# Nanobody variants against a cupin domain protein

The target is the (S)-ureidoglycine aminohydrolase cupin domain-containing protein from Actinomycetota.

Target sequence, possibly one domain of the protein: MAVHGVEIWVDGANSAGIWQVSPGPSYFRQDENEVIYVLSGRMTVTPDGGEPLDVGAGDIAVFPLGWAGSWVIHETLRKVYITFG

Starting nanobody, numbered sequentially along the chain: QVQLQESGGGLVQPGGSLRLSCAASGFIVRDSMMSWVRQAPGEGREWVSVILPNTDITYYVDSVKGRFTIARDNVKNTLYLLMDSLKSDDTAVYYCAKTEESVERSGPIYWGQGTQVTVSS

The two are predicted to dock like this:
């Protein structure tokens, strides 16, 4: 997976930016709250113990602090993100 | 200590089939996010397929969908890639990979040594 990002704004623990990733799987645990708006691409996110959810262009998704699970990027995904905490 | 060893590659004609194996030690395959990744000559590594931990949920890159099947044998602690209808574009070194949990969205990845698949007429 190739990752590209631009941090547009930072104020203490809060940030906003643009992030892009090529297809592939990842598994992670959120150490802060994150809201994303997907500009292009598509992925499937699966929280631990939960159901897969498809996320694509035009969607908003929320990953609360402590969220853990998988992201599978199917098409290069570009998103606006906002983290706060 | 995590170790991954791929096998089963070889030379095959277009339309042929192969089964790749990845013997794993130092961790439980069923509990891990396991994937296959390939690298064609002169190219970067390309993700091929993934099987999610503790489930039968699988995903594939579009170029292999319907032709490749990822599977695991929990008794043997082994990951497989069943490849059908092989094309010349499938020629690559194939790696078994284990993705660890990370807070950075791109956690550490453990790789095997790879097995060569060559599809030629």
């Amino acid at each position: 997976m190739a990752v590209h990002g631009v941090e547009i704004w930072v104020d203490g623990a809060n940030s906003a930016g643009i992030w892009q990733v090529s297809p592939g799987p990842s598994y992670f645990r959120q150490d802060e709250n994150e809201v994303i708006y997907v500009l292009s691409g598509r992925m499937t996110v699966t929280p631990d113990g939960g159901e897969p959810l498809d996320v694509g262009a035009g969607d908003i998704a929320v990953f609360p602090l402590g969220w853990a699970g998988s992201w599978v990027i199917h098409e290069t995904l570009r998103k606006v993100y906002i983290t706060f905490g | 200590q995590v170790q991954l060893q791929e096998s089963g590659g070889g030379l095959v004609q277009p339309g042929g089939s192969l089964r790749l194996s990845c013997a794993a030690s130092g961790f439980i395959v069923r509990d891990s996010m396991m994937s296959w990744v390939r690298q064609a000559p002169g190219e970067g590594r390309e993700w091929v397929s993934v099987i999610l931990p503790n489930t039968d949920i699988t995903y594939y890159v579009d170029s292999v969908k319907g032709r490749f099947t990822i599977a695991r044998d929990n008794v043997k602690n082994t990951l497989y890639l069943l490849m059908d209808s092989l094309k010349s574009d499938d020629t690559a070194v194939y790696y078994c990979a284990k993705t660890e949990e990370s807070v950075e969205r791109s956690g550490p990845i453990y790789w095997g040594q790879g097995t060569q698949v060559t599809v030629s007429s």

Every structure and binding outcome here comes from computed predictions, and none is measured.

## Variant 1

Is the variant with M to N at position 33 and V to S at position 103 predicted to bind more tightly than its parent, the starting design?

Result: No, far less tightly, so the parent stays. Its M33, in CDR1, lies against target P25, S26 and Y27, while V103, in CDR3, only grazes target R29 and D31. The variant cannot be placed reliably. Losing nonpolar surface may hurt, but the two replacements cannot be separated.

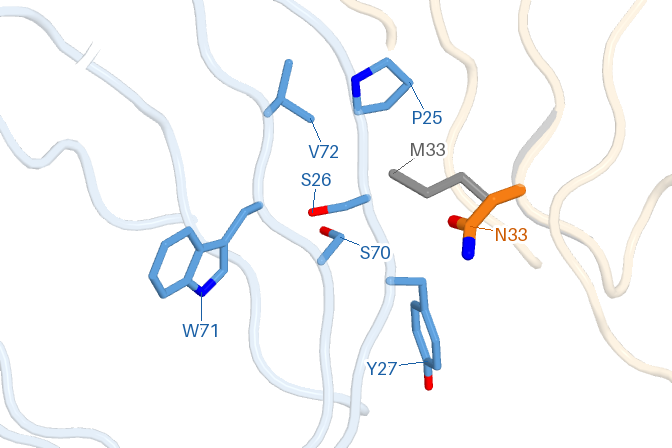
M to N at position 33, overlaid on the parent's pose, with the old side chain gray, the new one orange and target residues, including P25, S26 and Y27, blue. Only one of the repeated predictions is pictured each time, with dashes for its possible hydrogen bonds; a bond that most other predictions lack is treated as absent in the text.

## Variant 2

Does M to F at position 33 affect predicted binding?

Result: It seems to: predicted binding weakens sharply, and M33 is retained. No dependable binding geometry emerges. Phenylalanine is also hydrophobic, so its rigid ring probably fits the surface around target P25 and Y27 less well than flexible methionine.

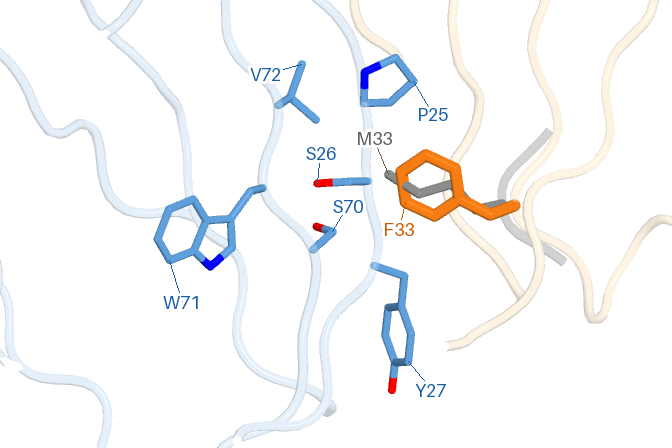
M to F at position 33, beside target P25, S26 and Y27.

## Variant 3

Do E to K at position 101 and E to G at position 104 make the modelled binder stick better?

Result: Yes, predicted binding improves greatly, and this becomes the parent. In CDR3, K101 keeps glutamate's contact with target Y27 and F28 but trades a salt bridge to R29 for one to D48, despite R29's nearby positive charge. Binder E104 has no consistent partner, whereas G104 forms a backbone hydrogen bond with target R29. Binder S106 now meets target S26 and bonds to the Y27 backbone. Binder R105 loses its salt bridge to target E34, along with its proximity to the like-charged K79. Closer backbone pairing may contribute, though neither replacement earns the credit alone.

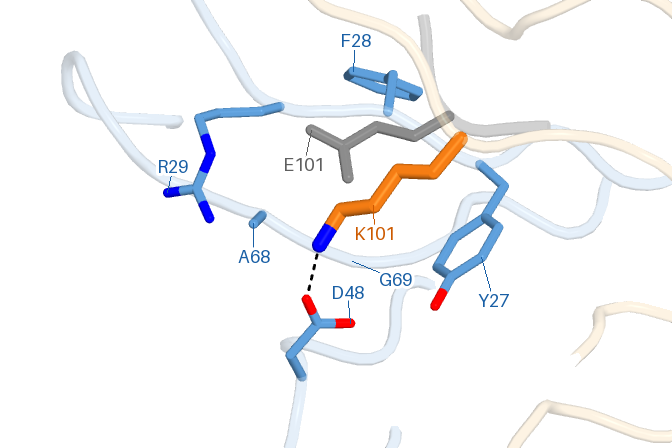
E to K at position 101, with target Y27, F28, R29 and D48.

## Variant 4

Do L to A at position 52 and G to L at position 104 strengthen predicted binding?

Result: No, it gets much weaker in the model, and the parent stands. Its L52, in CDR2, rests on target T46, and its G104 bonds to the target's R29 backbone. The variant's placement is uncertain, so a lost CDR2 contact and a crowded CDR3 loop are only possible explanations.

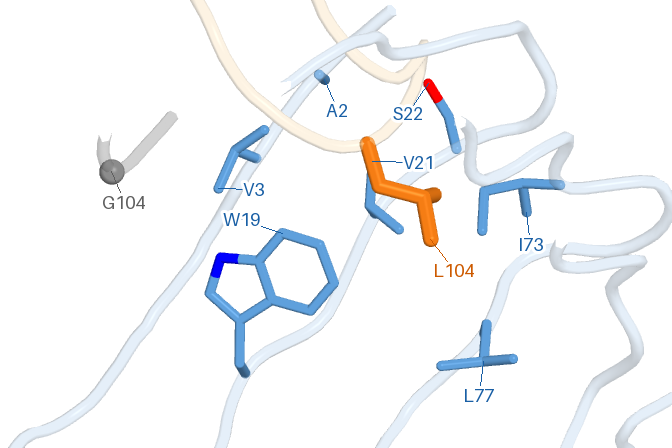
G to L at position 104, overlaid on the parent's pose, with target W19, V21, I73 and L77.

## Variant 5

With K to I at position 101 and S to I at position 106, does predicted binding drop?

Result: Yes, predicted binding drops, and neither replacement is kept. I101 touches target Y27, F28 and R29 but cannot pair with D48. I106 meets target F28, giving up serine's contact with S26 and hydrogen bond to Y27. The bond from binder G104 to target R29 also disappears. The added nonpolar contact apparently fails to repay these polar losses.

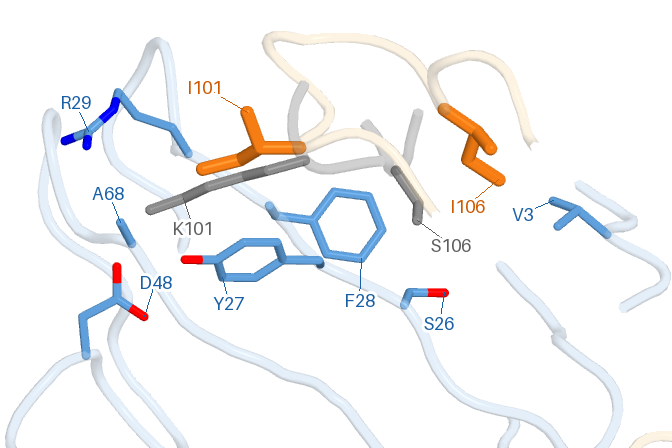
K to I at position 101 and S to I at position 106, with target S26, Y27, F28, R29 and D48.

## Variant 6

Would V to Y at position 103 with S to I at position 106 be expected to bind more weakly than the parent, or more strongly?

Result: More weakly, by prediction, so the parent remains. Binder V103 contacts target D31, whereas Y103 contacts R29. I106 has no lasting partner, losing serine's hold on target S26 and the Y27 backbone. Together with variant 5, this suggests that S106 is useful, although neither variant isolates it.

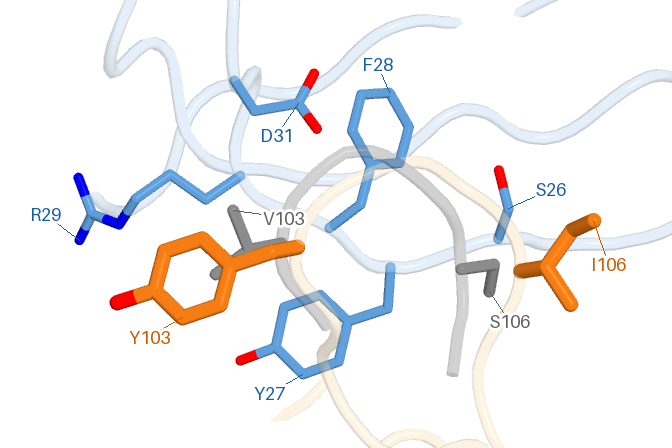
V to Y at position 103 and S to I at position 106, with target S26, Y27, R29 and D31.

## Variant 7

Is the variant with Y to L at position 59 and E to W at position 100 predicted to bind more tightly than the parent?

Result: No, much less tightly, and it is set aside. In the parent, CDR2's Y59 spans target T44, V72 and H74, while CDR3's E100 just brushes Y27. The variant has no trustworthy pose. Losing the broad ring, adding bulk near target Y27, or both could be responsible.

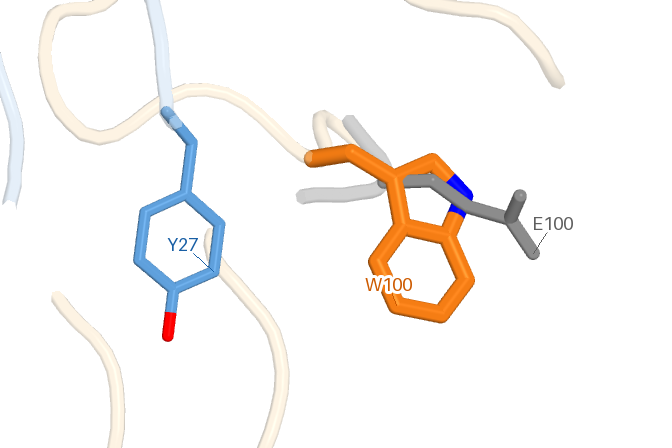
E to W at position 100, overlaid on the parent's pose near target Y27.

## Variant 8

Do M to L at position 33 and I to Y at position 57 affect predicted binding?

Result: They seem to: predicted binding improves, and both are carried forward. L33 keeps methionine's contacts with target P25 and Y27, though not S26. In CDR2, I57 scarcely reaches target P52, whereas Y57 lies against T46 and P52 and hydrogen-bonds to E51. Tyrosine's reach and hydroxyl offer a plausible explanation, but leucine may contribute too.

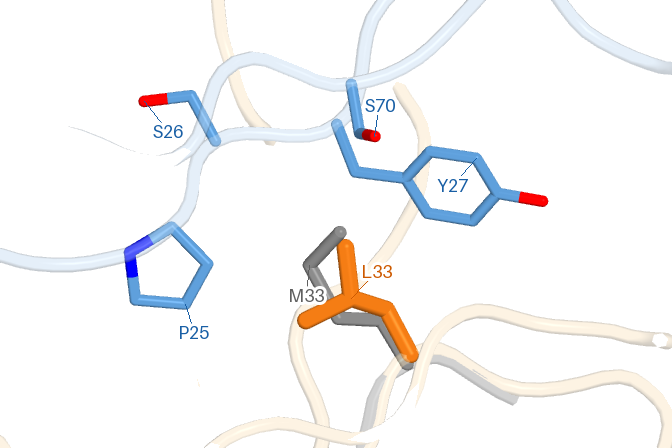
M to L at position 33, with target P25, S26, Y27 and S70.

## Variant 9

Do Y to I at position 57 and K to L at position 101 make the modelled binder stick better?

Result: No, predicted binding worsens, and the parent is unchanged. I57 retains target P52 but loses T46 and the hydrogen bond to E51. L101 still meets target Y27 and F28, without the D48 salt bridge. Binder S102 also loses its backbone bond to target Y27. Both replacements remove polar interactions, so either may matter.

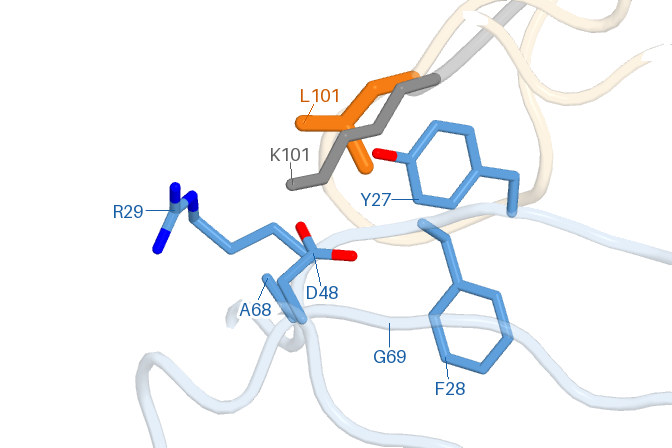
K to L at position 101, with target Y27, F28, R29 and D48.

## Variant 10

Do D to S at position 31 and L to R at position 33 strengthen predicted binding?

Result: No, predicted binding gets far weaker, and both CDR1 replacements are discarded. The parent's D31 only skims target Y27, while its L33 sits against P25 and Y27. The variant's contacts are uncertain, but a long, charged arginine plausibly suits those rings poorly.

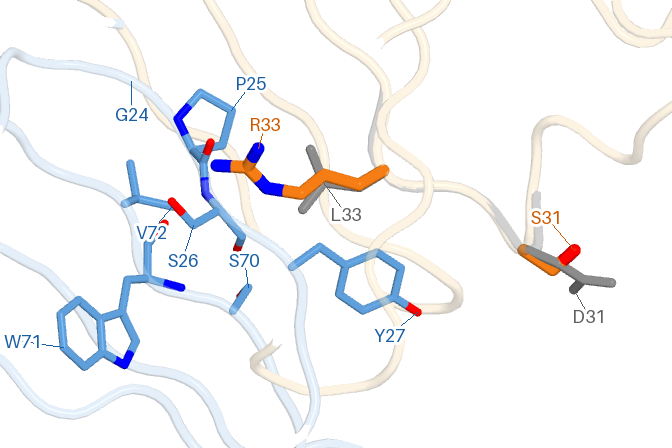
D to S at position 31 and L to R at position 33, overlaid on the parent's pose near target P25, S26 and Y27.

## Variant 11

With K to A at position 101, does predicted binding drop?

Result: Yes, it drops in the model, so K101 stays. Alanine still touches target Y27 but reaches neither F28 nor D48, and binder S106 loses its bond to the target's Y27 backbone. This lone replacement suggests that lysine's length and salt bridge outweigh any repulsion from target R29.

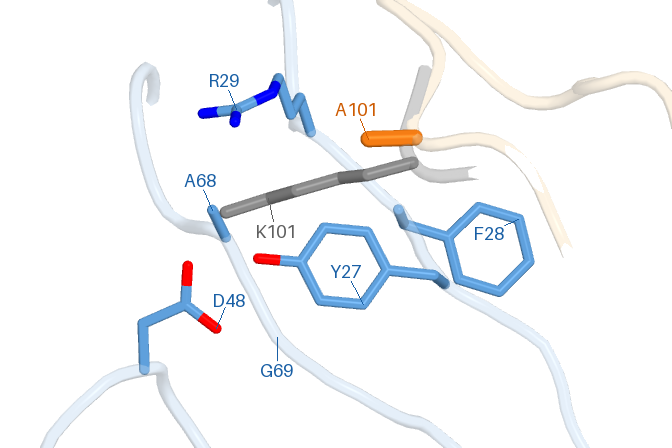
K to A at position 101, with target Y27, F28, R29 and D48.

## Variant 12

Would S to L at position 35 with S to W at position 102 be expected to bind more weakly than the parent, or more strongly?

Result: Far more weakly, by prediction, and the parent is retained. CDR1's L35 makes fuller contact with target P25 than serine does, but W102 loses serine's backbone bonds to target Y27 and R29. Binder W47 and V50 also part from target V72, and binder D62 loses its salt bridge to target R42. The added bulk may shift the whole interface.

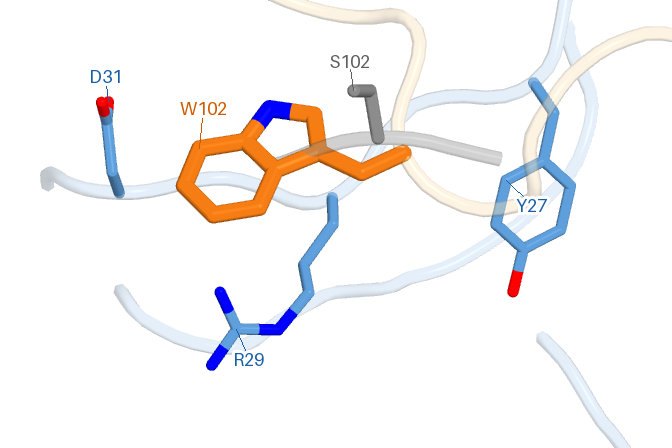
S to W at position 102, with target Y27, R29 and D31.

## Variant 13

Is the variant with K to L at position 101 and G to Y at position 104 predicted to bind more tightly than the parent?

Result: No, far less tightly, so it goes no further. L101 keeps target Y27 but loses F28 and D48. Y104 gives up the backbone bond to target R29 for glancing contact with F28 and E32. Binder P53 and S106 lose their packing against target Y27 and S26, respectively, suggesting a disturbance beyond the replaced residues.

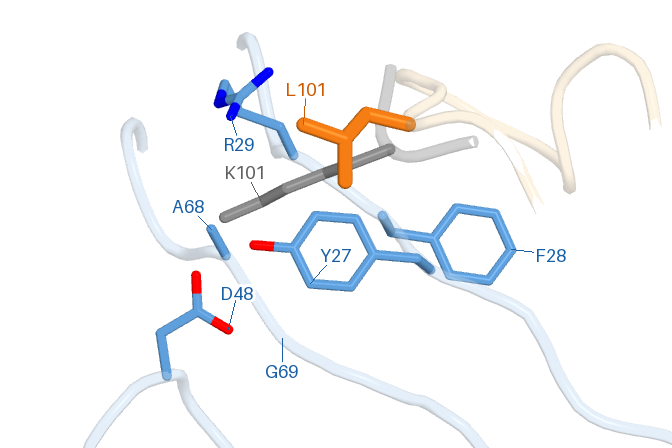
K to L at position 101, beside target Y27, F28, R29 and D48.

## Variant 14

Do P to T at position 53 and K to F at position 101 affect predicted binding?

Result: They seem to: predicted binding weakens greatly, and neither is adopted. The parent's P53, in CDR2, and K101 both touch target Y27. No reliable complex is modelled for the variant. Phenylalanine cannot form the salt bridge to target D48, and removing proline may loosen CDR2.

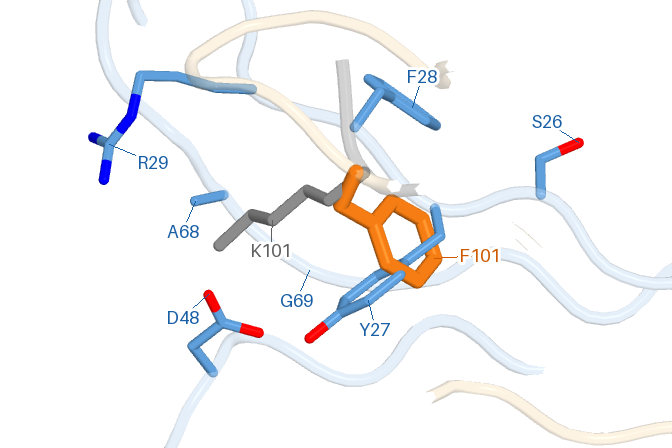
K to F at position 101, overlaid on the parent's pose with target Y27, F28, R29 and D48.

## Variant 15

Does S to G at position 102 make the modelled binder stick better?

Result: Yes, it improves predicted binding, and this variant becomes the parent. G102 makes the same backbone hydrogen bonds to target Y27 and R29 as serine, so the contacts do not explain the gain. Glycine may let the loop adopt its pairing shape with less strain.

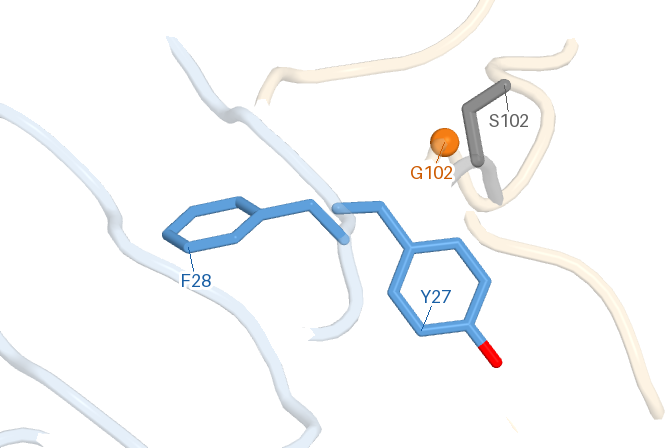
S to G at position 102, with target Y27 and F28.

## Variant 16

Do Y to T at position 59 and K to W at position 101 strengthen predicted binding?

Result: No, predicted binding gets weaker, and the parent stays. T59 keeps target H74 but loses T44 and V72. W101 lies along target Y27, F28 and R29 without bridging to D48. Binder Y57 exchanges target T46 and E51 for T44, while binder W47 exchanges V72 for M1. Both the CDR2 and CDR3 contacts appear to suffer.

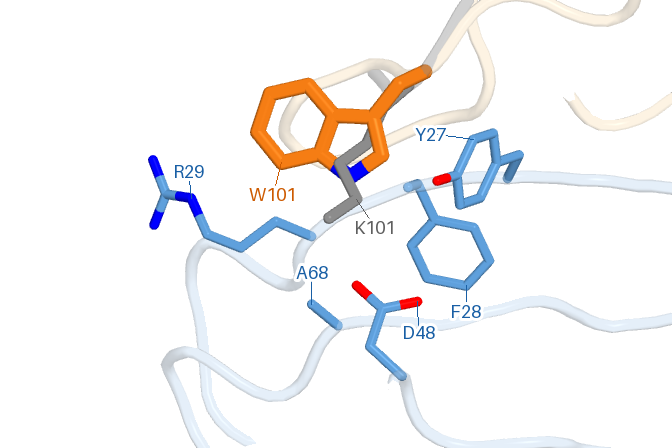
K to W at position 101, with target Y27, F28, R29 and D48.

## Variant 17

With L to I at position 52 and Y to A at position 59, does predicted binding drop?

Result: Yes, predicted binding drops, and both are left behind. I52 preserves leucine's contact with target T46. A59 loses target T44 and hardly reaches V72 and H74, while binder Y57 slips off T46. The missing ring is a likely cause, though it is not tested alone.

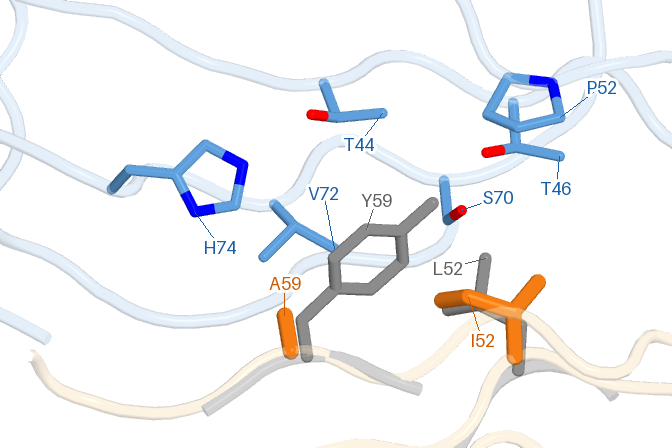
L to I at position 52 and Y to A at position 59, with target T44, T46, V72 and H74.

## Variant 18

Would R to G at position 30 with G to Y at position 104 be expected to bind more weakly than the parent, or more strongly?

Result: More weakly, by prediction, so the parent stands. Binder position 30, in CDR1, has no persistent target contact either way. Y104 keeps the backbone bond to target R29 and adds contact with T83. The contacts leave the decline unexplained; altered flexibility in either loop is possible.

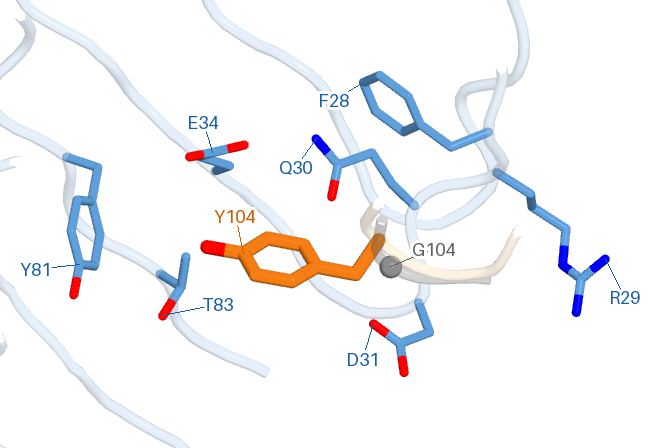
G to Y at position 104, with target F28, R29 and T83.

## The best design and what the predictions favor

Variant 15 is the best overall, with far better predicted binding than the start and a confidently modelled interface. It carries M to L at position 33, I to Y at position 57, E to K at position 101, S to G at position 102 and E to G at position 104.

Final sequence: QVQLQESGGGLVQPGGSLRLSCAASGFIVRDSLMSWVRQAPGEGREWVSVILPNTDYTYYVDSVKGRFTIARDNVKNTLYLLMDSLKSDDTAVYYCAKTEKGVGRSGPIYWGQGTQVTVSS

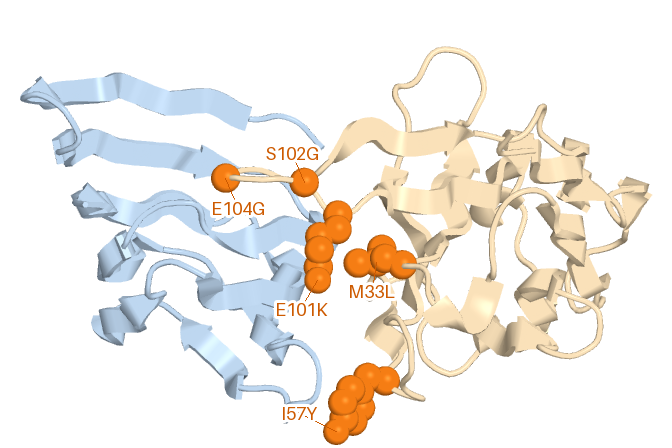
The final complex, with the target pale blue, the binder pale orange and side chains that differ from the start as orange spheres.

The predictions favor a CDR3 that pairs its backbone with the target strand from Y27 to R29. Glycine is preferred at binder position 102 and, on evidence from paired replacements, at 104. Lysine at 101 combines contact with target Y27 and F28 with a salt bridge to D48, and a small, polar serine at 106 bonds to the target's Y27 backbone.

Elsewhere, they favor a medium-sized, nonaromatic hydrophobic residue at binder position 33, against target P25 and Y27. Tyrosine suits position 57, reaching target T46, E51 and P52, and position 59, covering target T44, V72 and H74. Binder W47, V50, L52 and P53 supply further packing, and D62 pairs with target R42, though none of these is tested alone.

The predictions argue against phenylalanine at binder position 33 and alanine at 101. With the caution that paired replacements require, they also disfavor polar or charged residues at 33, smaller side chains at 59, hydrophobic substitutes at 101 and 106, and bulk at 102 or 104.